Editing a nanobody against a PqqD family protein

The target was a PqqD family protein from Bacteriovoracales, possibly a single domain of it: MKIDLNKDVVYFMDEETLVITDLNADAKAYRVSGSLAKFSYELFQGNSTFTKLSKKFKEDEVKQLKSFLKDLESLSILRLSESAD

The starting binder was this nanobody, numbered sequentially along its chain: QVQLQESGGGLVQAGGSLRLSCAASGHIFSSRDMGWFRQAPGKEREFVGAISRYISFTSYADSVKDRFTISRDNAKNTVYLEMNNLKPEDTAVYYCAAERPDRFGGDSPEDYEYWGQGTQVTVSS

A model of the two together, with the target as the first chain:
């Protein structure tokens, strides 16, 4: 699984919270907390892959990470592709 | 009108078990993470746990981890809180809540926008 962040989306960490802003949607902002925030920040940086970052999580947690990314895709934050990553 | 309705509270002895139910409107249930909070007298409302809107991924407060289980029945638009090995400090009003659509993984009351009326759980020693 590979992700492509939408080019008009900006993000940053506010302490332990990942803030994602969609500049094309009147700067609508989303706040992500907990382990989802840390995982997503590292994934968005582009220095690692979903497969590598998810190795330290249990199978049930990996399912939730995928479900969360599909939520972000449905919000037009990113695109998911089925490439081997 | 009423969007979330808790049931199943009551009096139980320490070490006992109790299962709470939260019936939600289908529109809310299908579009929001669902959470459980509790509030003891004179205390702030605290996070108990939550379940993902798409699959059965759950998260829990440390104080209830391994004792409480959250599950969902999508056919009934219902979320459950199964409480085992109950302790007197679990005594509280328990609230079901639906997370704001722009929040993910939130464990604070401000991350939630719809709330049930609450159901009382009393654990006697």
């Amino acid at each position: 699984m590979k992700i492509d962040l939408n080019k008009d989306v900006v993000y940053f960490m506010d302490e332990e919270t990942l803030v994602i802003t969609d500049l094309n949607a009147d700067a609508k902002a989303y706040r992500v907390s907990g382990s989802l925030a840390k995982f997503s920040y590292e994934l968005f940086q582009g220095n690692s892959t979903f497969t590598k970052l998810s190795k330290k999580f249990k199978e049930d947690e990996v399912k939730q990470l995928k479900s969360f990314l599909k939520d972000l895709e449905s919000l037009s934050i990113l695109r998911l592709s089925e490439s081997a990553d | 009108q009423v969007q979330l309705q808790e049931s199943g509270g009551g009096l139980v002895q320490a070490g006992g078990s109790l299962r709470l139910s939260c019936a939600a409107s289908g529109h809310i249930f299908s579009s929001r993470d669902m959470g459980w909070f509790r509030q003891a007298p004179g205390k702030e409302r605290e996070f108990v746990g939550a379940i993902s809107r798409y699959i059965s991924f759950t998260s829990y407060a440390d104080s209830v981890k391994d004792r409480f289980t959250i599950s969902r029945d999508n056919a009934k638009n219902t979320v459950y809180l199964e409480m085992n090995n109950l302790k007197p400090e679990d005594t509280a009003v328990y609230y079901c809540a639906a997370e704001r659509p722009d929040r993910f993984g939130g464990d604070s009351p401000e991350d939630y926008e719809y709330w049930g009326q609450g159901t009382q759980v009393t654990v006697s020693s």

All structures and outcomes here came from computer prediction, and none was measured in an experiment.

1. The first variant combined R53K and I55F in CDR2 with G105T in CDR3, and it scored below the starting design. The binder's Ile55 had rested against the target's Lys63, while Gly105 grazed the target's Ser33 and Arg53 had no steady partner. The variant could not be placed reliably on the target, so the cause stayed unclear.

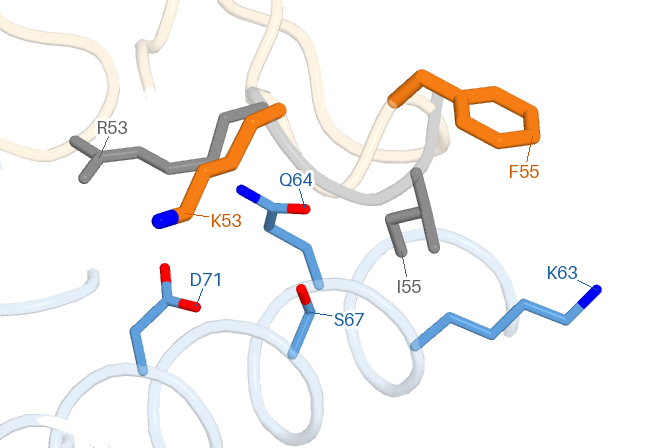
I55F and R53K on the earlier pose near target Lys63, Gln64, Ser67 and Asp71, with old side chains gray, new ones orange and target residues blue. Each close-up shows one of several predicted models, with close polar atoms joined by dashes; the text counts only contacts that most of the models share.

2. With Y54I alone, predicted affinity was lower than at the start. The binder's Tyr54, in CDR2, had lain against the target's Asp71 and hydrogen-bonded to it. Isoleucine has neither the ring nor the hydroxyl, which may explain why no dependable binding geometry emerged.

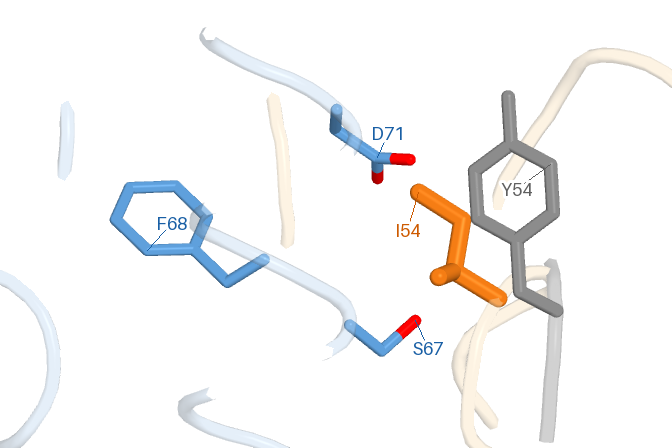
Y54I on the earlier pose, beside target Ser67, Phe68 and Asp71.

3. Together, Y54F, D102N and F104Y were expected to reduce affinity sharply. In CDR3, Asp102 and Phe104 had paired their backbones with the target's strand at Arg31, and the Phe104 ring had nestled against target Tyr30, Val32 and Phe68. The edits added a hydroxyl to that greasy contact, removed one beside target Asp71 and neutralized a charge. The complex became uncertain, and the effects could not be separated.

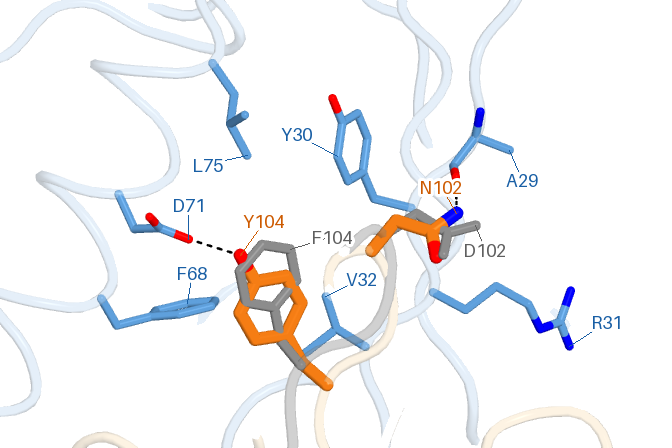
F104Y and D102N with target Tyr30, Arg31, Val32 and Phe68.

4. A variant carrying F57K, R103K and G106T scored far below the starting design. The binder's Phe57 had leaned on the target's helix at Glu61 and Gln64, Arg103 had lain along target Arg31, and Gly106 had brushed target Ser33. Lysine at 57 might have suited the nearby glutamate, but it gave up a flat packing surface, and the model found no convincing placement.

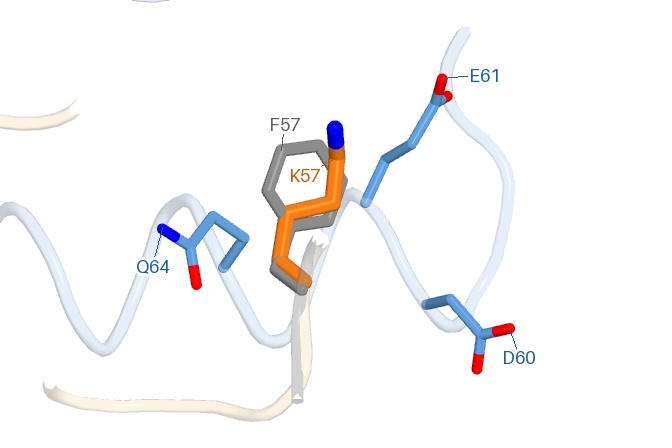
F57K on the earlier pose, near target Asp60, Glu61 and Gln64.

5. Predicted affinity was also much lower with S52Y, D102V and F104Y. The binder's Ser52 had only skimmed target Gln64, and now became a large ring, while both CDR3 residues that paired with the target's strand were altered. No trustworthy structure remained to show which edit mattered.

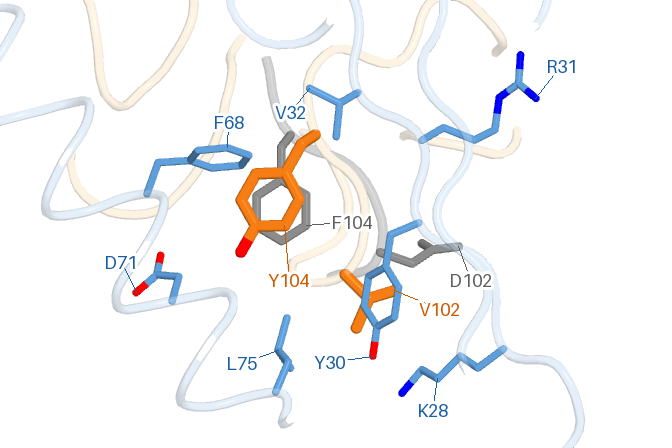
F104Y and D102V with target Lys28, Tyr30, Arg31, Val32 and Phe68.

6. The single edit I55Q was expected to enhance affinity greatly, and this variant became the best design so far. The binder shifted: where Ile55 had met target Lys63, Gln55 lay against Ser67 and Lys70 and made a backbone hydrogen bond to Asp71. A neutral, polar side chain plausibly suited this polar stretch of helix. The binder's Tyr54 gave up its hydrogen bond to Asp71 but reached target Ser74 and Leu75. The gain came even though the binder's Asp33, in CDR1, moved near the similarly charged Asp71.

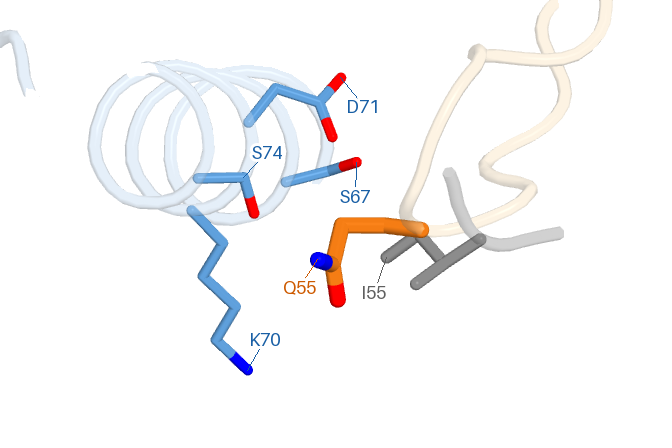
I55Q, with the old binder laid onto the new pose, beside target Ser67, Lys70, Asp71 and Ser74.

7. Adding R53H, Y54S and F104L gave a variant that scored far below the I55Q design. The binder's Arg53 had only grazed target Asp71, but Tyr54 had covered Asp71, Ser74 and Leu75, and Phe104 had sat among target Tyr30, Val32, Phe68, Leu72 and Leu75. Shrinking both aromatic residues probably removed too much packing, although the new complex was too uncertain to confirm that.

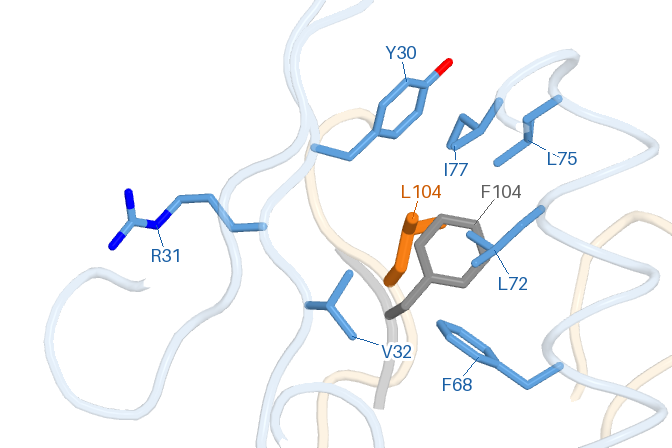
F104L among target Tyr30, Val32, Phe68, Leu72 and Leu75.

8. With Q55R, predicted affinity was lower than for the best design so far. Arginine kept the contact with target Lys70 but lost both Ser67 and the backbone hydrogen bond to Asp71, and the binder's Tyr54 left target Ser74. A longer, positive side chain may have been an awkward neighbour for lysine.

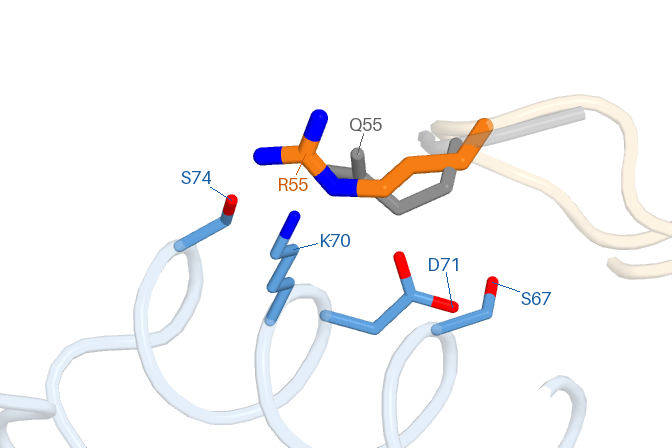
Q55R beside target Ser67, Lys70, Asp71 and Ser74.

9. G105L, in CDR3, was expected to reduce affinity substantially. Leucine made only glancing contact with target Ser33 and Leu36, just as glycine had. The binder moved, bringing its Phe57 onto target Leu36 but pulling Gln55 off Ser67 and Lys70. In this setting, the extra bulk seemed to disturb CDR2 without earning close packing of its own.

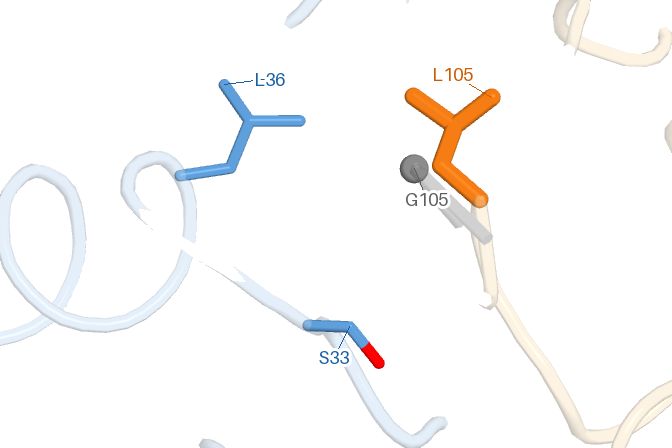
G105L next to target Ser33 and Leu36.

10. The Q55M variant scored well below the best design so far. Methionine still touched target Ser67, but the Lys70 contact and the hydrogen bond to Asp71 disappeared. The binder's Tyr54 also lost target Leu75, and its Lys65 lost a salt bridge to target Asp60. Since methionine is about the size of glutamine, the polar amide probably mattered in this pose.

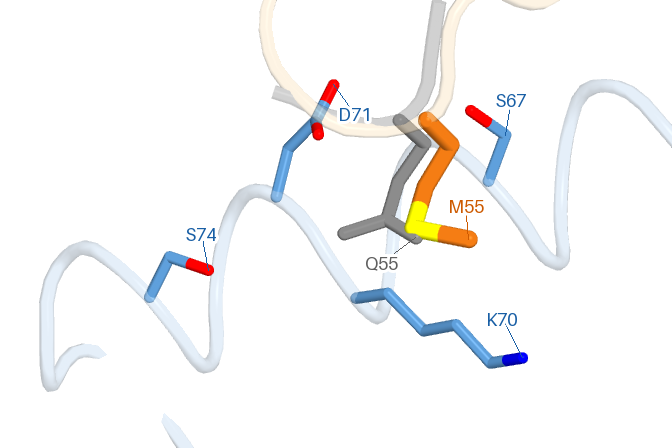
Q55M beside target Ser67, Lys70, Asp71 and Ser74.

11. Combining Q55G, F57Y and D107T left predicted affinity far lower than for the I55Q design. Glycine at 55 held no steady contact. The binder's ring at 57 stayed on target Gln64 and Ser67 while trading Lys63 for Phe68, and CDR3 position 107 engaged nothing consistently before or after. Losing glutamine was a plausible cause, though the other edits could have contributed.

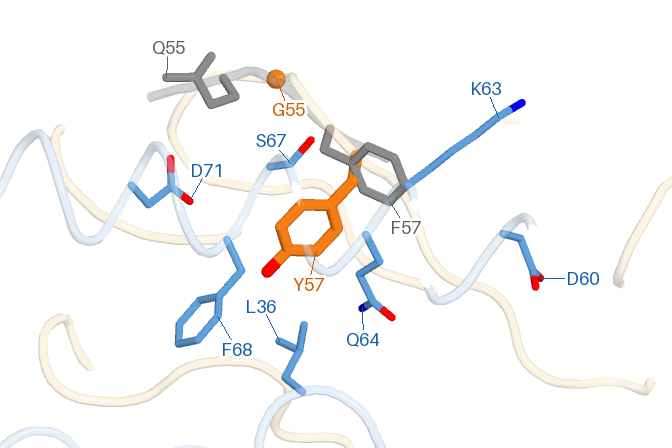
F57Y and Q55G with target Lys63, Gln64, Ser67, Phe68 and Asp71.

12. The edits S52G, F57I and F104I were expected to reduce affinity by a wide margin. The binder's Ser52 had lightly touched target Ser67 and Asp71, Phe57 had lain along the same helix, and Phe104 had filled the hydrophobic patch around target Phe68. Isoleucine is oily too, but its branched shape may have been a poor substitute for flat rings. The variant had no credible placement.

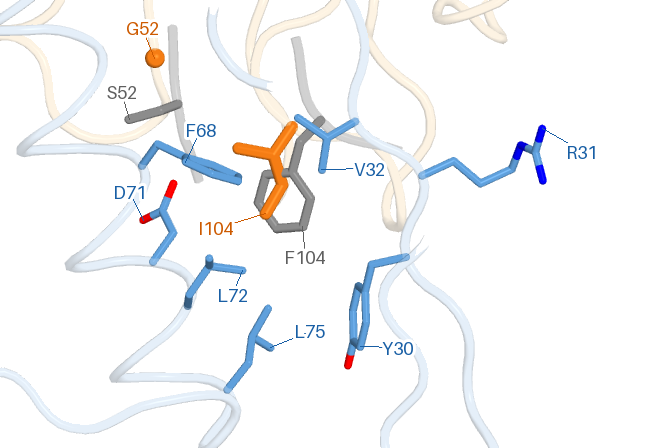
F104I and S52G with target Tyr30, Val32, Phe68, Asp71 and Leu75.

13. S52N scored far below the best design so far. Asparagine turned serine's faint contacts into hydrogen bonds with target Ser67 and Asp71. However, the binder's Gln55 lost its own bond to Asp71, and Phe104 exchanged target Leu72 for Asp71. The new bonds apparently came at the expense of more useful contacts.

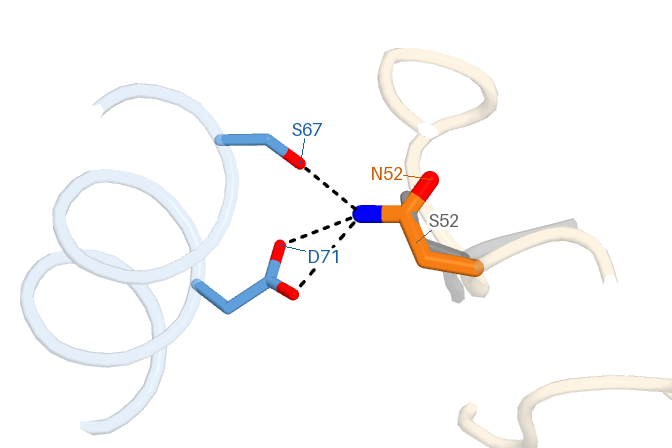
S52N beside target Ser67 and Asp71.

14. With S52Y alone, predicted affinity was again much lower. The new ring settled against target Gln64, while the binder's Tyr54 lost target Ser74 and Leu75, and Gln55 lost Lys70. Taken with the asparagine result, this suggested that larger residues at 52 displaced their CDR2 neighbours.

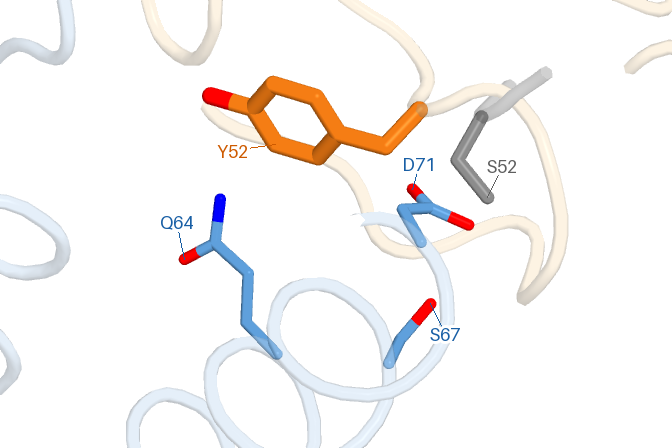
S52Y near target Gln64, Ser67 and Asp71.

15. A variant with R53H, R103T and G105T scored far below the I55Q design. The binder's Arg53 and Gly105 had made only light contacts, and Arg103 had sat close to the target's Arg31, so removing its charge might have eased repulsion. Yet branched threonines now flanked Phe104, possibly straining the backbone pairing. The predicted complex was too unreliable to tell.

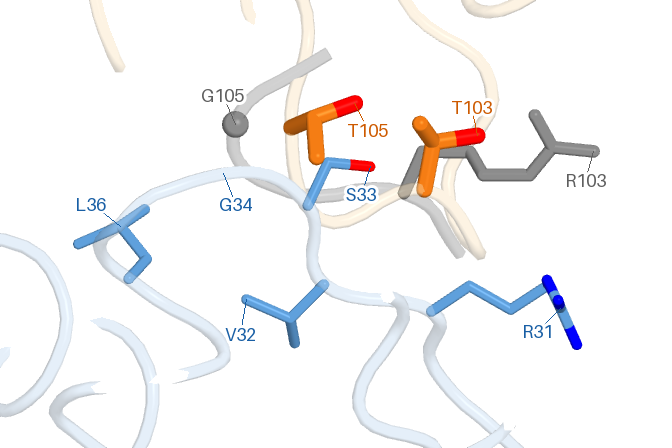
R103T and G105T on the earlier pose, near target Arg31, Val32, Ser33 and Leu36.

16. Y54N was expected to reduce affinity markedly. Asparagine hydrogen-bonded to target Ser67 but abandoned tyrosine's packing on Asp71, Ser74 and Leu75. The binder's Arg53, Ser56 and Phe57 found new contacts with target Asp71, Ser67 and Asp60, respectively, while Gln55 lost its hold on the helix. As with isoleucine, a smaller side chain seemed unable to replace the broad ring.

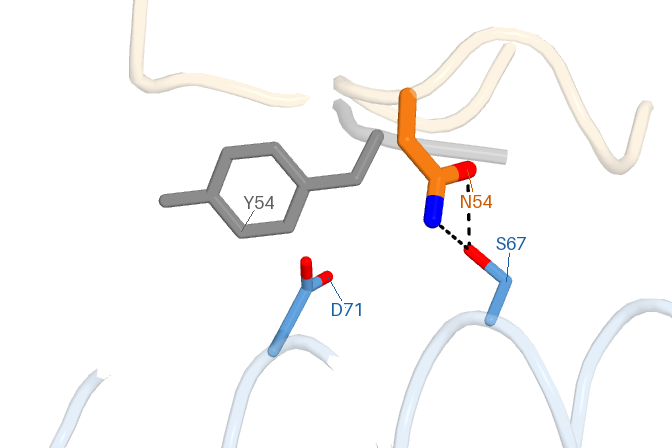
Y54N, with the old binder laid onto the new pose, beside target Ser67 and Asp71.

17. For D33S, Q55P and F57Y together, predicted affinity was far lower than for the best design so far. Serine at binder position 33 removed the negative charge near target Asp71. But Pro55, which has no backbone hydrogen to donate, touched only target Lys63, and Tyr57 kept only Gln64. The binder's Tyr54 lost target Ser74 and Leu75, and the salt bridge to Asp60 broke. Any relief from repulsion was apparently outweighed.

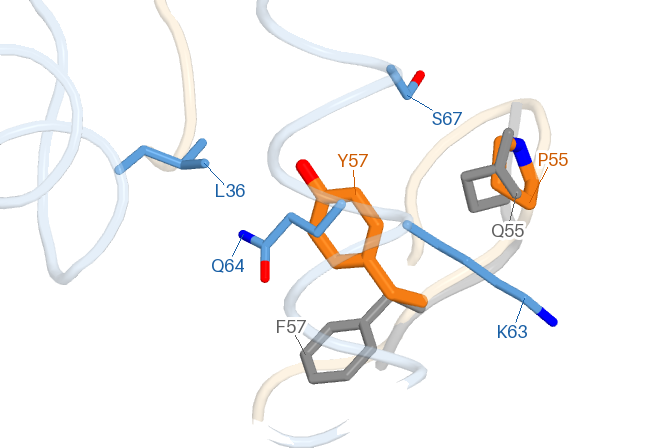
F57Y and Q55P, with the old binder laid onto the new pose, near target Lys63, Gln64 and Ser67.

18. The CDR3 edits E99G, G105L and D107Y scored above the I55Q design and were kept. Leu105 now packed against target Ser33 and Leu36. Tyr107, replacing an aspartate with no steady partner, lay on Ser33 and hydrogen-bonded to target Thr17. Position 99 had no lasting contact in either form. The binder shifted, moving Tyr54 from target Ser74 and Leu75 onto Gln64, Ser67 and Phe68, and taking its own Asp33 away from Asp71. Because G105L alone had scored much lower, leucine seemed to need one or both companion edits, perhaps through a more flexible loop or the tyrosine's added grip.

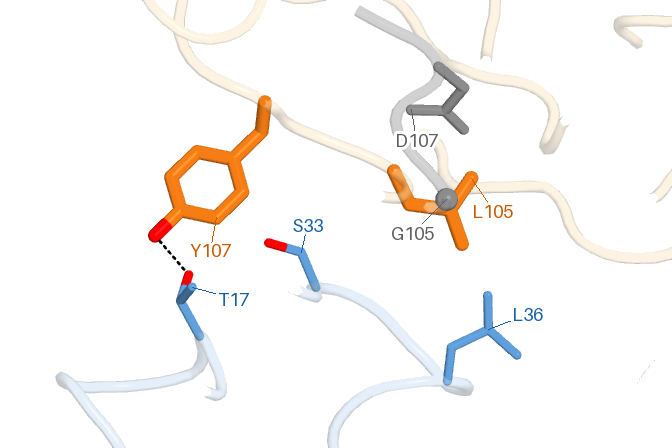
G105L and D107Y with target Thr17, Ser33 and Leu36.

The best design overall carried I55Q, E99G, G105L and D107Y. It scored far above the start, and its interface was modelled with confidence: QVQLQESGGGLVQAGGSLRLSCAASGHIFSSRDMGWFRQAPGKEREFVGAISRYQSFTSYADSVKDRFTISRDNAKNTVYLEMNNLKPEDTAVYYCAAGRPDRFLGYSPEDYEYWGQGTQVTVSS

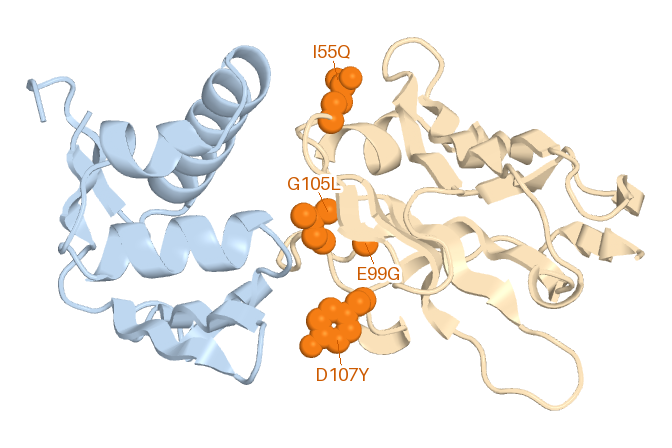
The whole final complex, with the target pale blue, the binder pale orange and side chains that differ from the start as orange spheres.

On this target, the predictions favored a CDR3 that paired its backbone with target Arg31 and Ser33 through binder positions 102 and 104. Asp102 added a salt bridge to target Lys28, and Phe104 set a nonpolar ring against Val32 and Phe68. Every variant that replaced either scored far lower, although neither was edited alone. Hydrophobic Leu105 and hydrogen-bonding Tyr107 extended the interface to target Leu36 and Thr17, and were favored as a set with Gly99.

Along the target's helix, the predictions favored aromatic residues in CDR2. Tyr54 spanned Gln64 to Asp71 and regained its hydrogen bond to the latter, while the binder's Phe57 met target Leu36, Phe57, Glu61, Gln64 and Leu65. Glutamine was the preferred residue tried at 55, though it had no steady contact in the final pose, where Ser56 lay against target Glu61 and Gln64. The predictions argued against enlarging Ser52, shrinking Tyr54, adding Leu105 by itself, and gaining hydrogen bonds at the cost of established contacts.